An antibody against the UPF0223 protein DD902_04880

The starting design is an antibody Fv, a pair of heavy and light variable domains, that lies across the N-terminal loop and neighbouring helices of its target, the UPF0223 protein DD902_04880 from Staphylococcaceae. Every structure here, and every verdict on whether binding rises, falls or holds, is computed rather than measured.

The target sequence is: MEYTYPIDVDWSQEEMVAVVSFFNAIESYYESQIERDTLMTRYREFKQVVPGKADEKNLFNDFKKQSGYDSYQVIQEAKQHPDQKTLKNS

The starting design is: VH: EVQLVQSGAEVKKPGSSVKVSCKASGYTFSGFWISWVRQAPGQGLEWMGEIFPLAQLPYYAQKFQGRVTITADESTSTAYMELSSLRSEDTAVYYCARIGPMRSYIAYWGQGTLVTVSS VL: NFMLTQPHSVSESPGKTVTISCTRSSGSIDASYVQWYQQRPGSAPTTVIYRDNKRPSGVPDRFSGSIDSSSNSASLTISGLKTEDEADYYCQSRDSSLDSRVFGGGTKLTVL

Predicted structure:
């Protein structure tokens, strides 16, 4: 795959922005840090584009193959730690 | 081979605008972030912003918000940086650079474009 | 919303070791990966270290990066100095709160 993100070319520009913005939050978790509220807001917007769990899993696996970043684990950490304002890879 | 070839040097008057081009080759243009970084004479590197061409999604440095516009033309594999309301302190070499993979680090740099702002 | 501070210049003799520091003004240096770029005179920059301590292909192993949490700083260490290492060096880190990149002020390395 020659693209940096797992993008469906049939998505609208607005849908692509939502998906890329979510993966930017995942990147921020690993490369820097991310506000939990920002991450979860972008995840909810991502889920409006990718509502099915199977499609989500495929996109997360494709992103992990290219980046090494585990989007599922990041989202689970955010859900399990609702009192944490800022999340980062430890 | 990844190449980023920028437009030629420009001389501008204060208050005008400049638009620098960056033509990419050797990779799938739409799928990678292009960043813009400038360097005033004798000074350090300063990040201006970046764009993901496929989504037309830009991010801008806060300092340049409102003065800089970064765009990408997928059909010509060319990114653009336009800086308006030019001042003498905007005299610099302007670089485009391909980010990769992801928004991780700058992997390839263009040759630079000197923009001189003088009256 | 933070700055990265580097010494203005450093110098050292061929064959010796030099360390260039990069101190973060607010927040923790550990909050973001640090990259290092080399810029020889008249040339565009190139990457010598990414993700704190990793070398791109083709960068000699005498270039190394490290993080010191206690001084809130990153360091680039160049051992076995060669005259070709004479260049400006910039650290860089991401500010994810602004979706931006912050460069240090740069350090001129002179190899005498």

Binder residues carry H: for the heavy chain or L: for the light, and unprefixed residues belong to the target. Numbering runs sequentially along each chain, without an antibody scheme.

In the first heavy loop, H:Phe32 rests against Glu2 and Thr4, while H:Trp33 touches and hydrogen-bonds to Tyr5. In the second, H:Phe52, H:Leu54, H:Ala55 and H:Leu57 cover a largely hydrophobic patch of Tyr5, Ile7, Met16, Val17 and Val20. The third reaches Glu27, and the light chain meets a polar stretch from Glu31 to Gln33, along with Arg42. Each trial makes one or two swaps in the template, meaning the best design so far.

Does swapping H:Ser30 to Gly and L:Ser96 to Arg impair binding to the target? Yes, predicted binding is badly impaired. H:Ser30 has no lasting target contact, whereas L:Ser96 hydrogen-bonds to Ser32 and the backbone of Gln33. Arginine may be too long to replace those bonds, but the variant cannot be placed reliably on the target, and neither swap can be blamed alone.

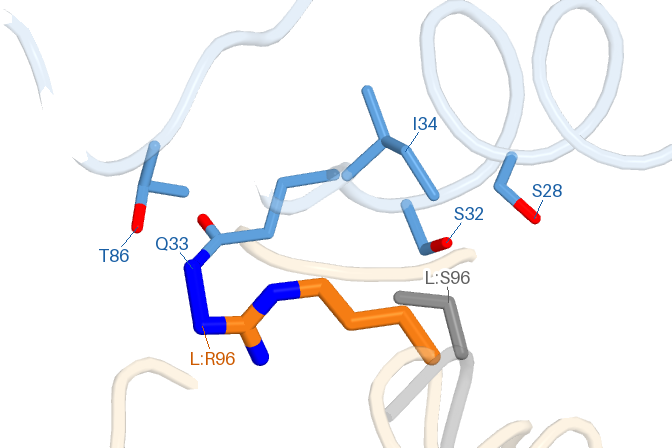
L:Ser96 to Arg near Ser32 and Gln33, with the old side chain in gray, the new one in orange and target residues in blue. In every panel, a dashed line is a polar contact in that particular model; some don't hold up in repeat predictions, and the text doesn't count them.

Should the H:Phe52 to Ser variant be considered a downgrade from the template? Yes, a large predicted downgrade. The phenylalanine ring lies against Tyr5 and Val20, and with serine no convincing bound arrangement emerges. A small polar group probably leaves that hydrophobic surface uncovered.

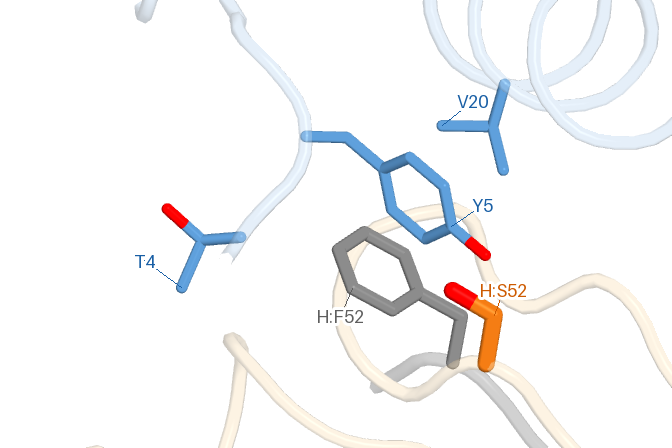
H:Phe52 to Ser, with the target's Thr4, Tyr5 and Val20.

Assuming the H:Ser30 to Phe variant were built, would it beat the template? Probably not; it is expected to fall far short. The serine has no regular partner on the target, and the variant's placement is uncertain, so the contacts do not explain this loss.

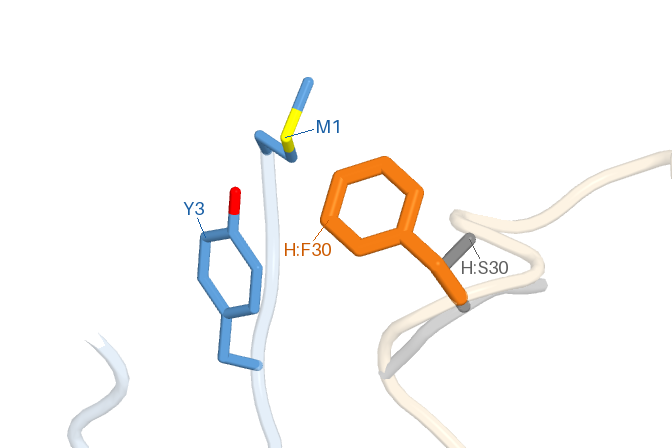
H:Ser30 to Phe beside the target's Met1 and Tyr3.

Is H:Tyr59 to Thr an upgrade? No, a predicted downgrade. Tyrosine hydrogen-bonds to Asn24, while threonine keeps no hold on the target, presumably because its hydroxyl cannot reach as far. Elsewhere L:Ala31 gains contact with Gln33, but a bond from the H:Gly31 backbone to Thr4 disappears, as does the packing of H:Trp33 against Tyr5 and H:Leu54 against Met16.

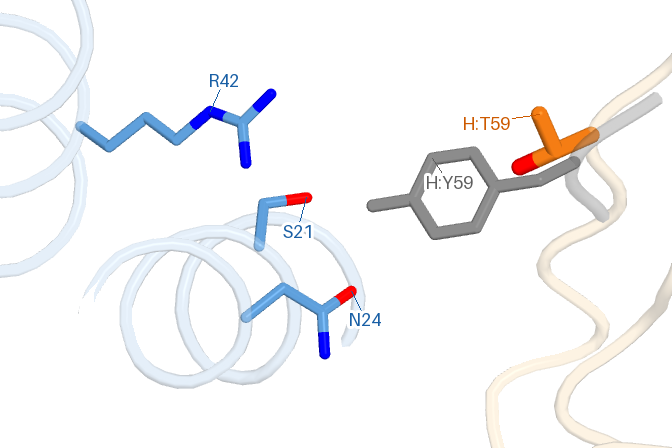
H:Tyr59 to Thr, with the target's Ser21, Asn24 and Arg42.

Consider L:Arg51 to Asn together with L:Ser96 to His. Does the pair raise, lower or preserve binding? It lowers predicted binding sharply, leaving no dependable model of the complex. L:Arg51 only grazes Glu31 and Tyr69, while L:Ser96 supplies hydrogen bonds. Both larger replacements for that serine have now fared poorly, which suggests a tight site, though neither is tested alone.

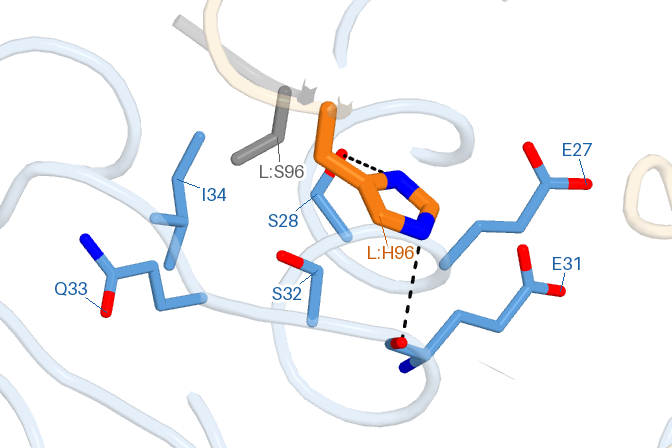
L:Ser96 to His near the target's Glu31, Ser32 and Gln33.

Pick the word for the H:Ala55 to Phe variant's binding: stronger or weaker? Much weaker, by prediction. Alanine sits against Met16 and Val17, and the variant finds no clear seat on the target. The likely lesson is that a hydrophobic site can suit a methyl group yet lack room for a ring.

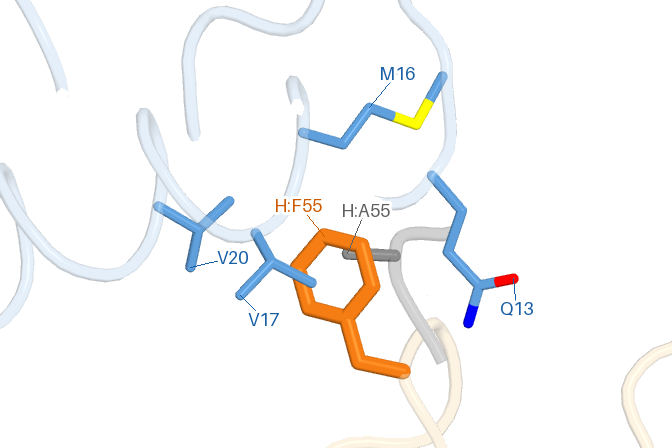
H:Ala55 to Phe, with the target's Gln13, Met16, Val17 and Val20.

Does H:Leu57 to Ile impair binding? Yes, computed binding suffers severely. Leucine nestles against Val17 and Val20, whereas the isoleucine variant has no trustworthy placement. The two residues are equal in size, but isoleucine branches closer to the backbone, so shape may matter here as much as hydrophobicity.

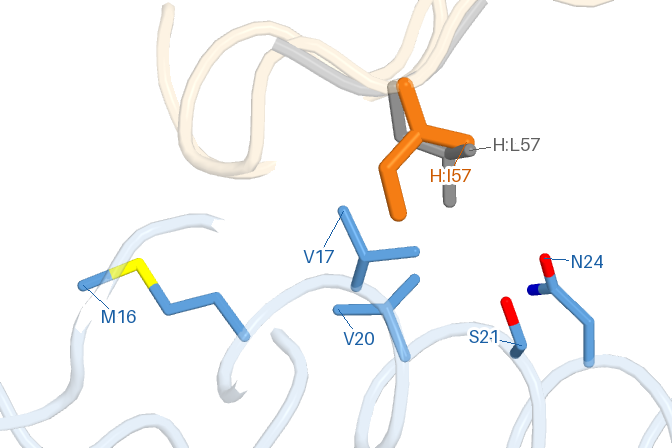
H:Leu57 to Ile beside the target's Val17, Val20 and Ser21.

Should we count H:Arg103 to Met with L:Ser32 to Gln as a downgrade? Yes, the prediction is a steep one. In the template, the H:Arg103 backbone hydrogen-bonds to Glu27, and L:Ser32 touches and bonds to the target's own Ser32. The new contacts cannot be established. Removing positive charge near a glutamate or crowding the paired serines could each contribute.

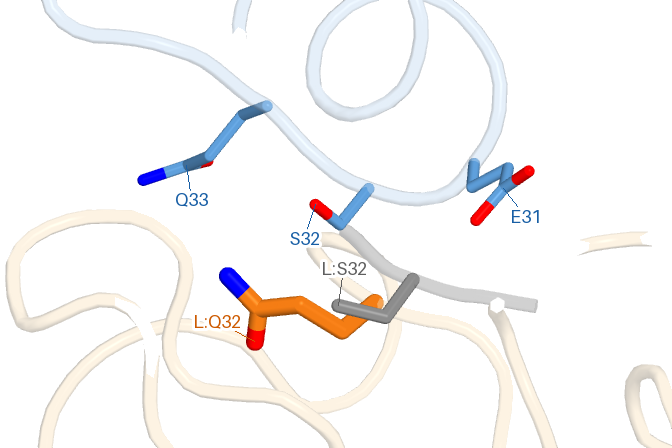
L:Ser32 to Gln, with the target's Glu31, Ser32 and Gln33.

If a variant with H:Trp33 to Ser and H:Arg103 to Tyr were built, would it outdo the template? Probably not; it is modelled as far worse, with no settled way of binding. The swaps remove both the indole that touches and bonds to Tyr5 and the charge near Glu27, and their costs cannot be separated.

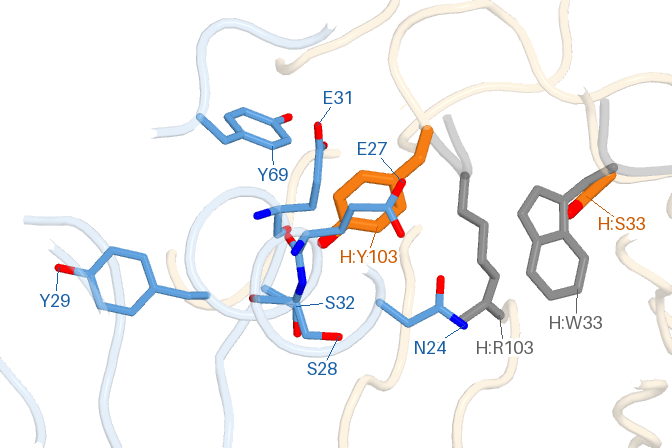
H:Arg103 to Tyr and H:Trp33 to Ser, laid onto the template's pose near the target's Asn24, Glu27 and Glu31.

Is H:Phe52 to Tyr an upgrade? Yes, a large predicted upgrade, and it joins the template. The ring still lies against Tyr5 and Val20, and the differences appear elsewhere. H:Arg103 gains a salt bridge to Glu27, H:Ser104 a hydrogen bond to Glu31, and L:Ala31 contact with Gln33, while H:Met102 leaves Thr4, Glu27 and Ser67. The added hydroxyl has no evident bonding partner on the target, so the gain may reflect a resettling of the wider interface.

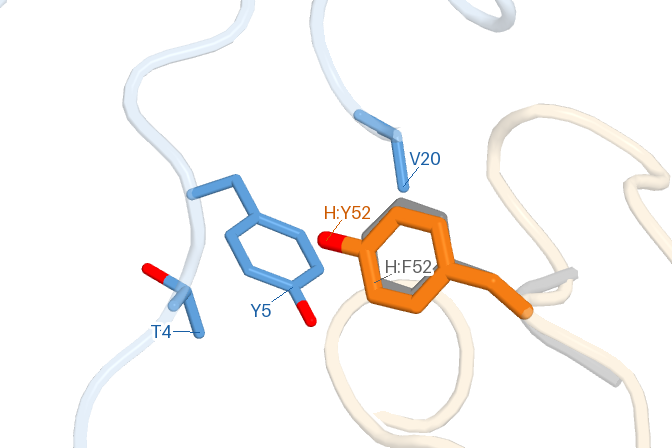
H:Phe52 to Tyr beside the target's Thr4, Tyr5 and Val20.

Consider H:Phe32 to Ile with L:Ala31 to Thr. Does binding rise, fall or hold? It is predicted to fall. Isoleucine keeps the ring's contact with Glu2 but loses Thr4. Threonine still touches Gln33, but without alanine's backbone-to-backbone hydrogen bond. New contacts of H:Tyr59 with Asn24 and H:Arg98 with Glu2 apparently do not compensate.

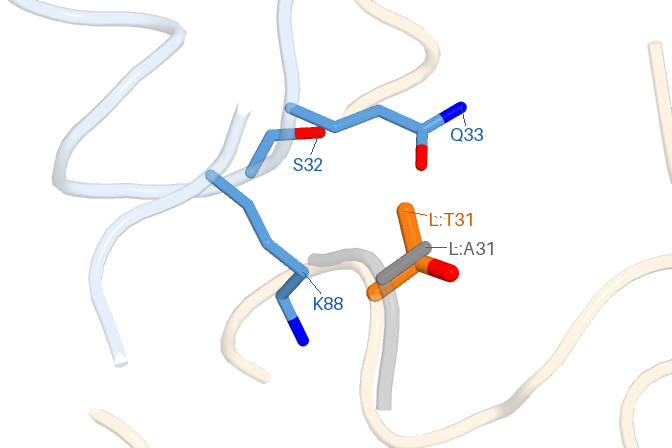
L:Ala31 to Thr, with the target's Ser32, Gln33 and Lys88.

Which word fits binding after L:Tyr33 to Trp and L:Asp99 to Glu: stronger or weaker? Stronger, by prediction, and both swaps enter the template. Tryptophan keeps the backbone hydrogen bond and packing with Glu31, and glutamate keeps the salt bridge to Arg42. A broader ring or a longer acid might serve the same partners better, but the unchanged contacts do not tell us which swap helps.

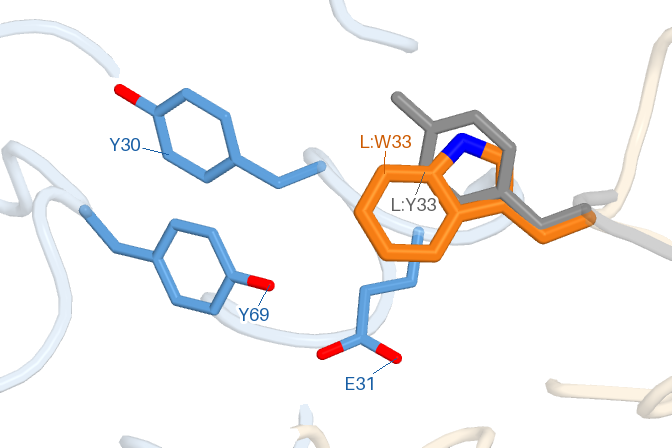
L:Tyr33 to Trp near the target's Tyr30, Glu31 and Tyr69.

Do H:Gly31 to Gln and H:Arg103 to Asn impair binding? Yes, modelled binding is impaired. Glycine only brushes Tyr3 and Thr4, whereas glutamine rests against Thr4. Asparagine bonds to Tyr69 and the Ser67 backbone, in place of arginine's salt bridge to Glu27 and backbone bond to Glu31. Nearby contacts shift too, with H:Phe32 and H:Pro101 leaving Glu2. The lost charge pair is a plausible cause, though it is not isolated.

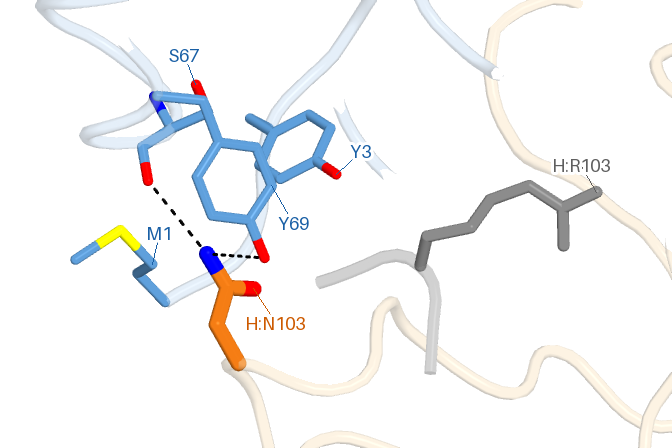
H:Arg103 to Asn, with the old binder laid onto the new pose near the target's Met1, Tyr3, Ser67 and Tyr69.

We would like to know about H:Leu57 to Arg with L:Trp33 to Lys: is this a downgrade from the template? Yes, a large one in the prediction. Arginine trades leucine's contacts with Val17 and Val20 for a hydrogen bond to Ser21, while lysine retains tryptophan's contacts with Glu31. The third heavy loop picks up Tyr3 and Tyr69, but H:Tyr59 loses its bond to Asn24, and packing is lost between H:Trp33 and Tyr5 and between H:Arg103 and Glu27. Uncovering the valines looks costly, though lysine may share the blame.

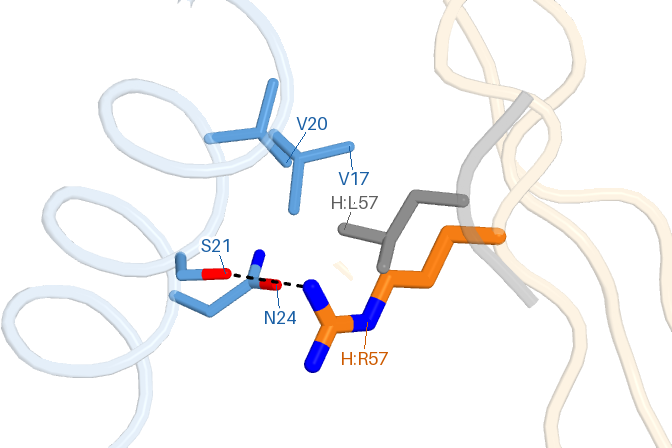
H:Leu57 to Arg, with the target's Val17, Val20, Ser21 and Asn24.

Assuming the H:Tyr52 to Phe variant were built, would it beat the template? Probably not; they are expected to be about even, so tyrosine stays. Either ring covers Tyr5 and Val20, and Thr4 gains a bond from the H:Gly31 backbone while losing contact with H:Phe32. Reversing the earlier swap does not reverse its large gain, so the hydroxyl seems dispensable with the altered light chain. The contacts do not reveal why.

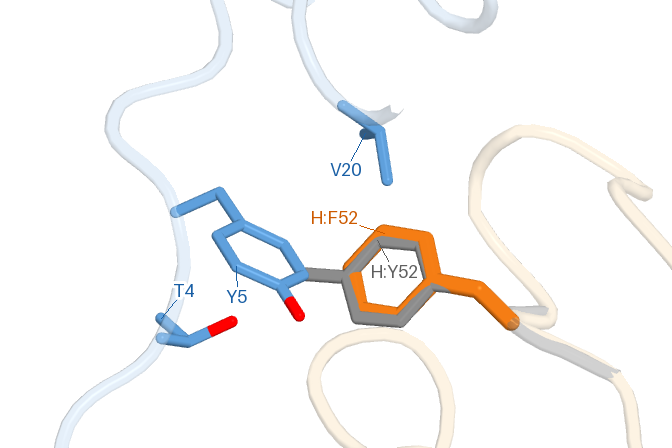
H:Tyr52 to Phe near the target's Thr4, Tyr5 and Val20.

Is H:Tyr52 to Met with L:Ser32 to Lys an upgrade? No, a severe predicted downgrade, with no credible bound structure. A flexible chain replaces the ring against Tyr5 and Val20, and a long, charged one replaces the serine bonded to the target's Ser32. Either could be responsible.

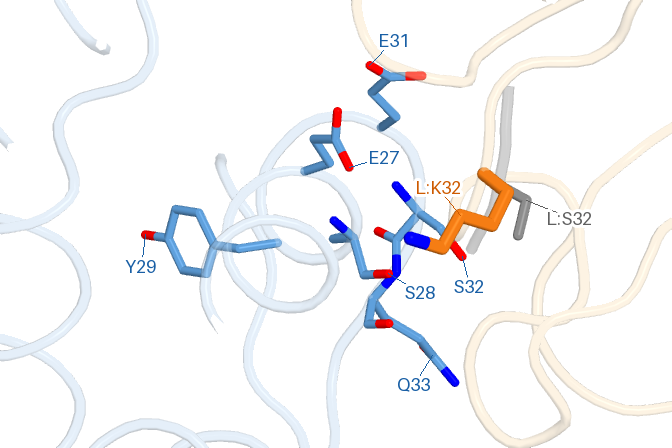
L:Ser32 to Lys, laid onto the template's pose near the target's Glu31, Ser32 and Gln33.

The best design overall carries H:Phe52 to Tyr, L:Tyr33 to Trp and L:Asp99 to Glu. It is predicted to bind far better than the start, and its interface is modelled with confidence.

Its sequence is: VH: EVQLVQSGAEVKKPGSSVKVSCKASGYTFSGFWISWVRQAPGQGLEWMGEIYPLAQLPYYAQKFQGRVTITADESTSTAYMELSSLRSEDTAVYYCARIGPMRSYIAYWGQGTLVTVSS VL: NFMLTQPHSVSESPGKTVTISCTRSSGSIDASWVQWYQQRPGSAPTTVIYRDNKRPSGVPDRFSGSIDSSSNSASLTISGLKTEDEADYYCQSRDSSLESRVFGGGTKLTVL

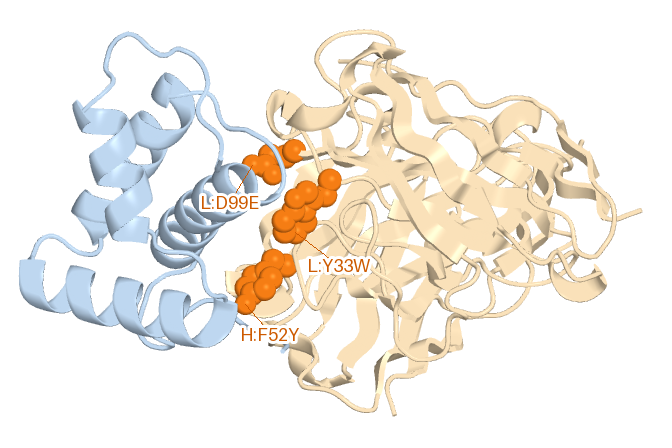
The whole final complex, with the target in pale blue, the binder in pale orange and the side chains that differ from the start as orange spheres.

What, then, does this target want? Over its hydrophobic patch, the predictions favor closely matched shapes: tyrosine or phenylalanine at H:52 against Tyr5 and Val20, small H:Ala55 against Met16 and Val17, and H:Leu57 across the two valines. They favor the reach of H:Tyr59 to Asn24 and, judging only from paired swaps, the rings of H:Phe32 and H:Trp33 along the N-terminal loop.

On the polar side, where all the evidence comes from paired swaps, they favor positive H:Arg103 facing Glu27, negative L:Glu99 facing Arg42, aromatic L:Trp33 against Glu31, and small residues at L:31, L:32 and L:96 beside the target's Ser32 and Gln33. They argue against enlarging those small residues, putting a bulky ring at H:30 or H:55, removing the ring at H:52, or changing the branching or charge at H:57.